The binder covers a largely hydrophobic surface near the C-terminus of a low-complexity protein from Rathayibacter. Short helices present leucines and phenylalanines there, with a nonpolar tail on one side and charged residues on the other.

Target sequence: MRAAIPAPRLDPLRLDSLAEGFAGDLGAREHAEGLHFDGVDLTGVDLTAVSISECVLSAAVLSGAQLRAASVVESRVERIDVPGLSAARSRWRSVELLGSRLGSAELYESTLEQVRITDCKLGYVNLRGAALRDVLLERCTIDELDLGGATGARVRLVDCDVRSLELGGARLEHLDLRGAELHVLGGLDGLRGAALTELQLSLMLPLFAQHFGVQVLG

Starting design, a 92-residue minibinder: SDEDDKKMENKILREFMIFYLQFLSDIDDLADNGPDDDEAEAFWDAWEKDLEKAYEDLKAEATNEELEEIALNLYEAVHKALREEYKKTFLN

This is the structural model for those sequences.
Amino acid sequence: MRAAIPAPRLDPLRLDSLAEGFAGDLGAREHAEGLHFDGVDLTGVDLTAVSISECVLSAAVLSGAQLRAASVVESRVERIDVPGLSAARSRWRSVELLGSRLGSAELYESTLEQVRITDCKLGYVNLRGAALRDVLLERCTIDELDLGGATGARVRLVDCDVRSLELGGARLEHLDLRGAELHVLGGLDGLRGAALTELQLSLMLPLFAQHFGVQVLG
Amino acid sequence: SDEDDKKMENKILREFMIFYLQFLSDIDDLADNGPDDDEAEAFWDAWEKDLEKAYEDLKAEATNEELEEIALNLYEAVHKALREEYKKTFLN
């Protein structure tokens, strides 16, 4: 194989001159544009199908907030600390998540396009059935990353520590795992076309044997 | 020696792992091109023959019955998994 592994294509965000946003500017099926939400309390707020465009959310309190089917476009989310993010079937395009902690993130069947996740500590990330295009995770620590059944292209992990990675049924073109430390891997069929280092391949031989139930020499 | 046996075991595992992953990539590429039944069958037949050849070569290189058993068990498990992937892709 001679082709370079294409990197995620991430356009820079230009988020300047934003007006001040208040919690009341956000609600189910409402639209917020061009606002900076700093320290707003959204505890338990129903944000189902909210549309957020050209916004920055800094240090927002999102415990119990419902973001199912939310659409977040050309926005930055930073310094949030959330026990559980409920955002199934949501759409994220041109979004940065920075310096944040999430105990869990329910994002199954979501669409992520041009998404960068940087300096985050993530517990359980559920991206089952998601569509991922141009996604970069860098300097993240992740307990469980479930990409079962995910589709798409150009997904890269750089300087990440991922305790458990699930890939069963995934169809990800140009999945670049070379920058990740992986401890447990499920669903080896999802590695079709993935980029791995020679060292990663050698360290994965016991996992391959285990996957097929084959006993190895003591 | 035990060191030589472990090296041979790793070779067996690596060759079957690479074969398994390459098959999965190639079957996806073929499926995207909309093959007819003859093209799909020819793909399986060629890969099945290549897998059997890889097994026979590793078996011939194995120096004891434990290594031969590992090669056989991997061959059978990988063959079964790839056949099921083929059926899912083209026969159902």

The binder meets this surface with helices 1 and 3. Below, residues numbered up to 92 are the binder's, and those above 170 are the target's. Each round mutates the working design, meaning the best one so far. All structures and outcomes are computed predictions, and none has been confirmed by experiment.

## Round 1: L13K and A81L

L13, in helix 1, rests against the target's L205 and A209, while A81, in helix 3, touches F212. What happens to predicted binding in the L13K, A81L variant?

Result: It likely falls sharply, and both mutations are dropped. The binder can no longer be placed reliably on the target, so there are no new contacts to read. Burying a charged lysine among nonpolar side chains is a plausible cause, though neither mutation is tested alone.

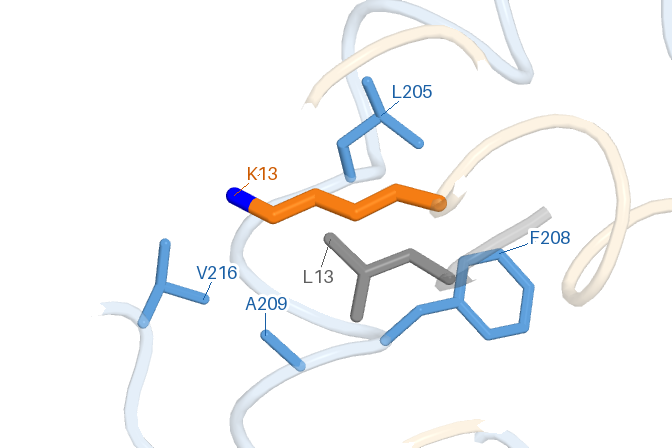
L13K beside target L205, F208, A209 and V216, with the old side chain gray, the new one orange and target residues blue. These views use one predicted model apiece and draw its polar contacts as dashes; the text goes by what most predictions agree on, which may be fewer bonds.

## Round 2: I70V

I70, in helix 3, lies against V216 and L217 of the target's tail. Can I order I70V without expecting to lose binding?

Result: Yes, binding is predicted to hold steady, but with no gain the working design keeps I70. Valine, one carbon smaller, only grazes V214, Q215 and L217, and the binder's R14 loses contact with L205. A snug fit here appears dispensable.

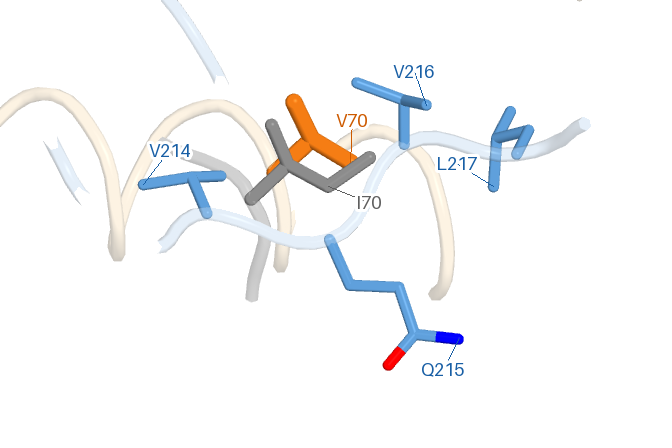
I70V beside target V214, Q215, V216 and L217.

## Round 3: E9L

E9, in helix 1, lies along the target's V216 and L217 and hydrogen-bonds to the L217 backbone. What does E9L do to binding?

Result: It weakens predicted binding, so E9 stays. Leucine's side chain cannot hydrogen-bond and touches only V216. In helix 3, I70 also lets go of V216 and L217, and N73 of V214. The cost probably comes from this broad loosening around the tail.

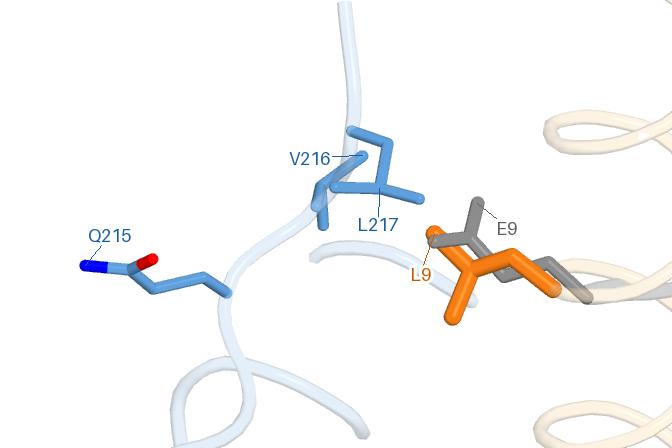
E9L beside target Q215, V216 and L217.

## Round 4: L13N and L74I

L13 contacts the target's L205 and A209, and L74, in helix 3, contacts F208 and V214. Tell me plainly: is L13N with L74I expected to help or harm binding?

Result: It harms predicted binding badly, and the pair is discarded. N13 touches F208 in place of L205 and A209, while I74 keeps both of leucine's partners. I70 loses L217 and N73 loses V214. As in round 1, a polar residue in a greasy site is the suspect, but L74I may share the blame.

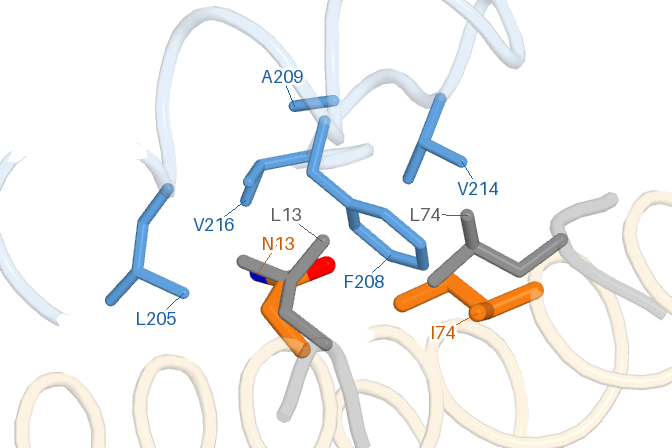
L13N and L74I beside target L205, F208, A209, V214 and V216.

## Round 5: D28K

D28, in helix 1, forms salt bridges with the target's R171 and R192 and leans against R192. True or false: the D28K variant is predicted to bind less tightly than the working design.

Result: True, modelled binding is weaker, and D28 stays. Lysine finds a salt bridge with the target's E173 but gives up both arginines. The binder's E85 also loses its bridge to R171, and D32 ends up near the like-charged E173. One new ion pair apparently cannot repay these losses.

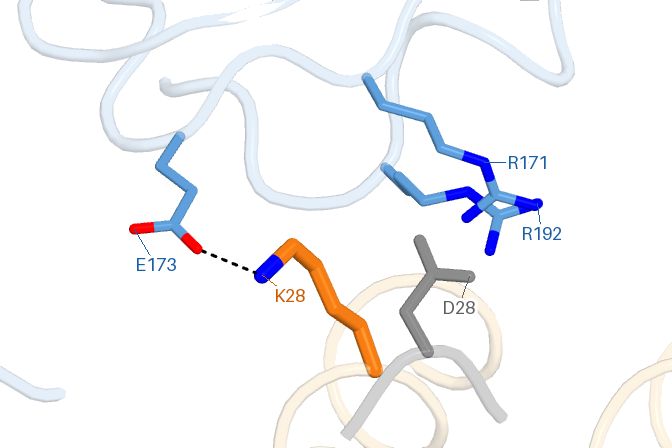
D28K beside target R171, E173 and R192.

## Round 6: I27A and P35A

I27, in helix 1, only brushes the target's R192, and P35 sits in a loop with no lasting target contact. What happens to predicted binding when both become alanine?

Result: It likely stays put, and the working design is unchanged. Neither alanine holds on to the target, and R14 loses a hydrogen bond to the target's S202 at no evident cost. Both positions seem peripheral.

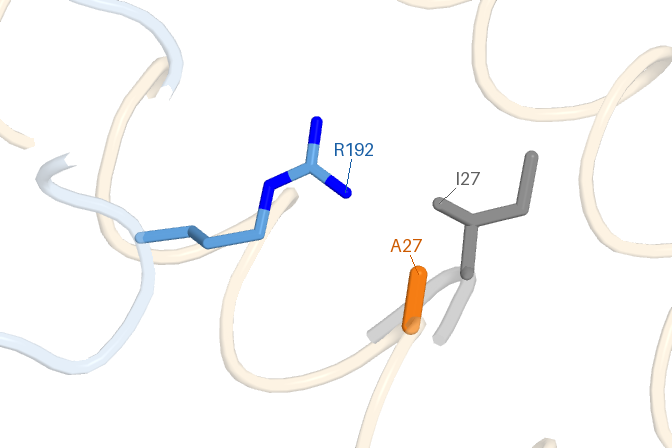
I27A beside target R192.

## Round 7: Y20N and I70N

Y20, in helix 1, nestles among the target's L188, D189, F208 and F212, while I70 meets V216 and L217. Can I order Y20N with I70N without worrying about binding?

Result: No, predicted binding drops steeply, and neither mutation is kept. No dependable bound arrangement emerges. Replacing two large side chains with small polar ones probably strips away too much hydrophobic contact, although their shares cannot be separated.

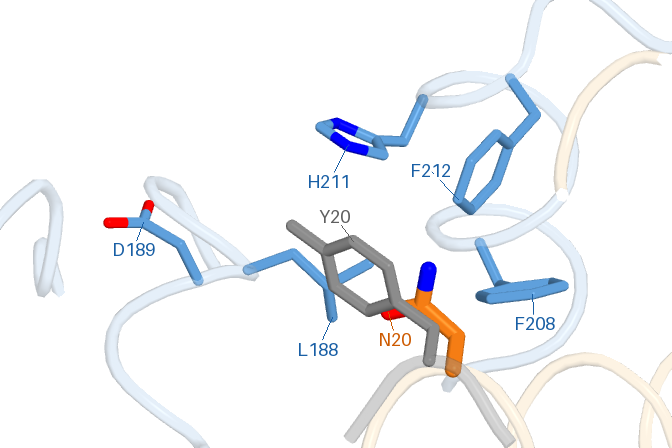
Y20N beside target L188, D189, F208, H211 and F212.

## Round 8: E9F

E9 still touches the target's V216 and L217, with its hydrogen bond to the L217 backbone. What does E9F do to binding?

Result: Nothing notable; predicted binding holds steady, and E9 is retained. The hydrogen bond goes, as do the contacts of I70 with V216 and N73 with V214, but the ring spreads over V214, V216 and L217. That wider coverage may compensate where leucine in round 3 could not.

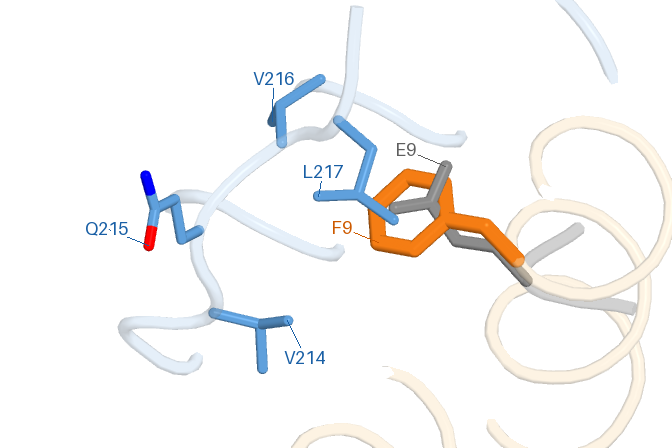
E9F beside target V214, Q215, V216 and L217.

## Round 9: A81W

The small A81 touches the target's F212. In plain terms, is A81W expected to help or harm binding?

Result: Neither, really, in the prediction, so A81 stays. Tryptophan reaches H211 as well as F212, and the binder's K6 gains a hydrogen bond to the L217 backbone. The contacts do not explain why this brings no gain. The site evidently has room for bulk, which points further toward L13K as the trouble in round 1.

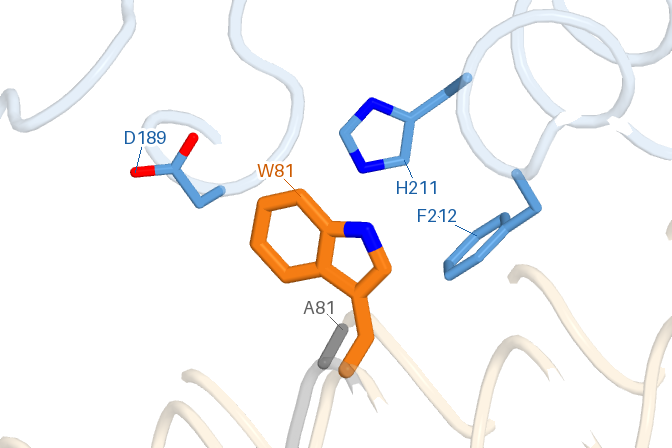
A81W beside target D189, H211 and F212.

## Round 10: M17F and Q22D

In helix 1, M17 lies against the target's L201 and F208, while Q22 has no consistent partner. True or false: the M17F, Q22D variant is predicted to bind less tightly than the working design.

Result: False; it is predicted to bind more tightly, and both mutations enter the working design. F17 keeps L201 and F208 and adds M204 and L205, while D22 stays off the target. A flat ring covering more of this hydrophobic helix is the likelier explanation, but a contribution from Q22D cannot be excluded.

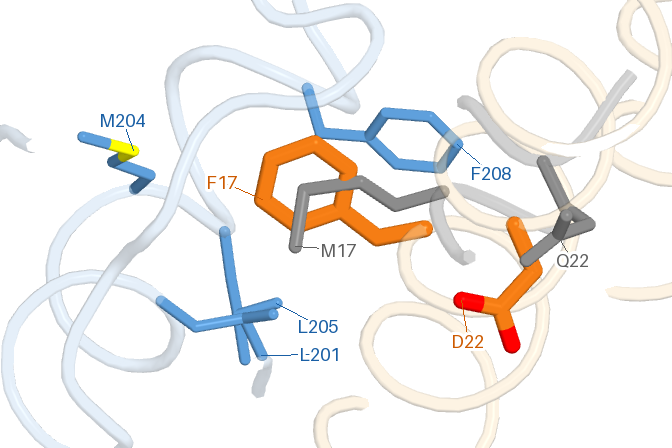
M17F and Q22D, shown with target L201, M204, L205 and F208.

## Round 11: F17Y and E66H

F17 now spans the target's L201, M204, L205 and F208, and E66, in helix 3, touches L217. What happens to predicted binding in the F17Y, E66H variant?

Result: It likely goes far down, and both mutations are rejected. Y17 keeps only L201 and F208, while H66 still touches L217. Elsewhere L13 gains F208 and V216, but I70 loses L217 and E85 its bridge to R171. Tyrosine's hydroxyl may be poorly suited to this nonpolar site, though E66H could also matter.

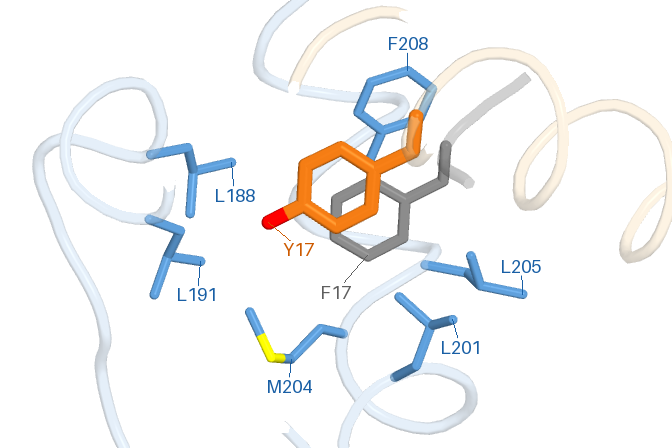
F17Y beside target L188, L191, L201, M204, L205 and F208.

## Round 12: F17I and V78Y

F17 has the same partners as before, and V78, in helix 3, meets the target's F212. Can I order F17I with V78Y and expect to keep binding?

Result: No, computed binding is far weaker, so F17 and V78 remain. The prediction settles on no trustworthy placement. Branched isoleucine may cover the target helix less well than methionine or phenylalanine, tyrosine may crowd F212, or both.

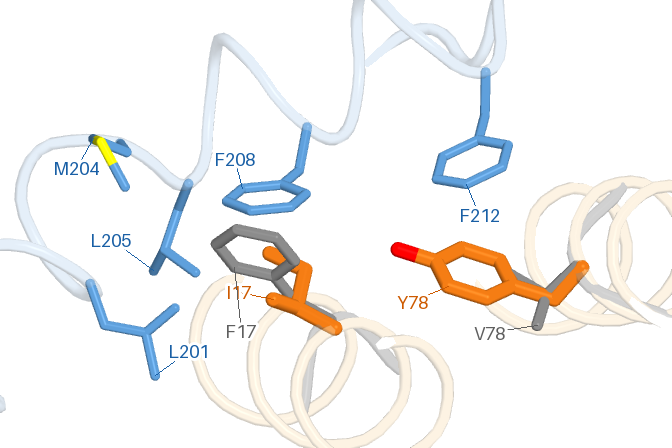
F17I and V78Y beside target L201, M204, L205, F208 and F212.

## Round 13: E69Q

E69, in helix 3, makes no sustained contact with the target. What does E69Q do to binding?

Result: Nothing of note; predicted binding is level, and E69 stays. Glutamine does not engage the target either, so this charge probably matters little to the interface.

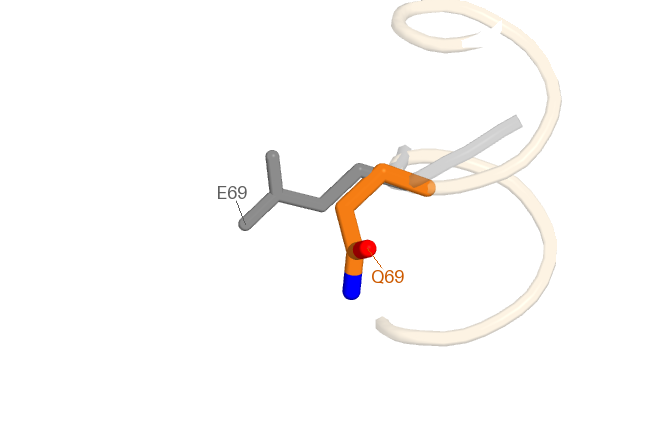
E69Q, with no target residue near enough to be drawn.

## Round 14: Y20W

In the current working design, Y20 rests on the target's F208 and F212. Tell me plainly: is Y20W expected to help or harm binding?

Result: It helps predicted binding, and W20 joins the working design. Tryptophan keeps both phenylalanines, adds H211, and reaches L188 and D189, which tyrosine touches in the starting design. Its larger double ring probably fills the space between these target helices more completely.

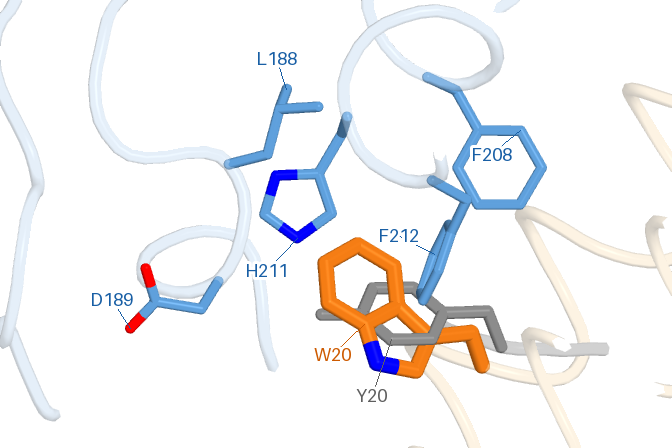
Y20W beside target L188, D189, F208, H211 and F212.

## Round 15: L67V

L67, in helix 3, makes only glancing contact with the target's L217. True or false: the L67V variant is predicted to bind less tightly than the working design.

Result: False; modelled binding is roughly equal, and L67 is kept. Valine skims L217 just as lightly, and F17 picks up the target's L191. Position 67 seems too marginal for this change in size to count.

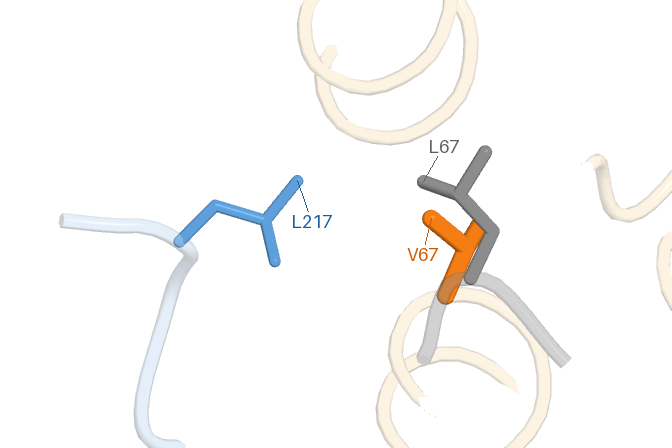
L67V beside target L217.

## Round 16: D5E

D5, early in helix 1, just reaches the target's L217. What happens to predicted binding in the D5E variant?

Result: It likely stays where it is, so D5 remains. The longer glutamate settles against L217, as does L67, but extra contact with this residue near the chain's end appears to add little.

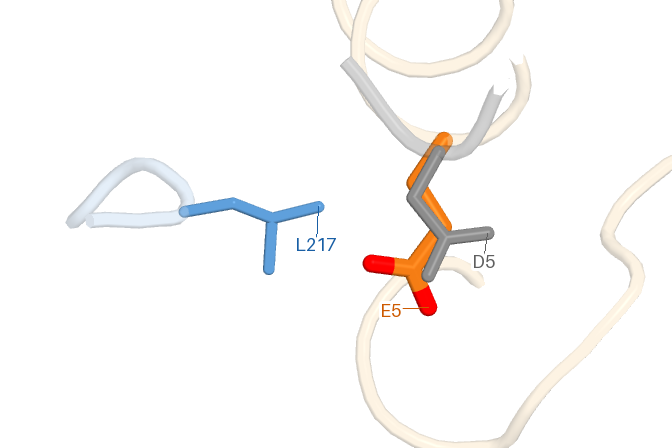
D5E beside target L217.

## The design and its lessons

The best design carries M17F, Q22D and Y20W, and its predicted binding is far better than that of the starting design.

Final sequence: SDEDDKKMENKILREFFIFWLDFLSDIDDLADNGPDDDEAEAFWDAWEKDLEKAYEDLKAEATNEELEEIALNLYEAVHKALREEYKKTFLN

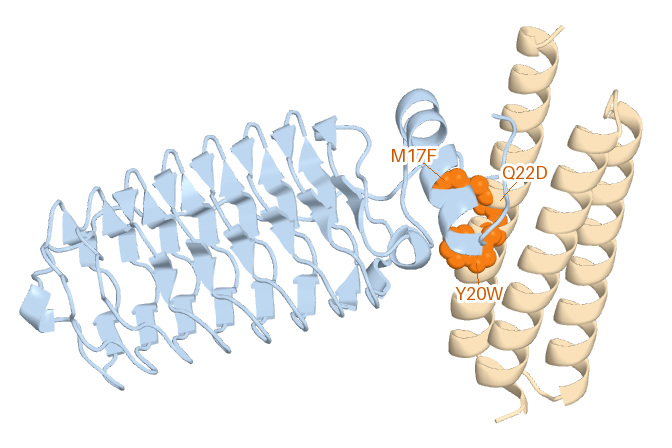
The whole final complex, with the target pale blue, the binder pale orange and the side chains changed by M17F, Y20W and Q22D as orange spheres.

The predictions favor a hydrophobic stripe on binder helix 1, laid over the target from L201 to F212. They prefer leucine at 13, phenylalanine at 17 and tryptophan at 20, although only the last is isolated by a single mutation. On helix 3, nonpolar L74 meets F208, while A77, V78 and A81 surround F212, with room for a larger residue at 81.

At the edges, they favor an acidic residue at 28 facing the target's R171 and R192. Position 9 does best with a side chain that reaches both V216 and L217, either glutamate with its hydrogen bond or phenylalanine with its breadth. The changes tried at 5, 27, 35, 67 and 69, and valine at 70, make little predicted difference.

The predictions argue against lysine at 28 and leucine at 9. On the less certain evidence of paired mutations, they also warn against polar or charged residues at 13, asparagines at 20 and 70, tyrosine or isoleucine at 17, and tyrosine at 78.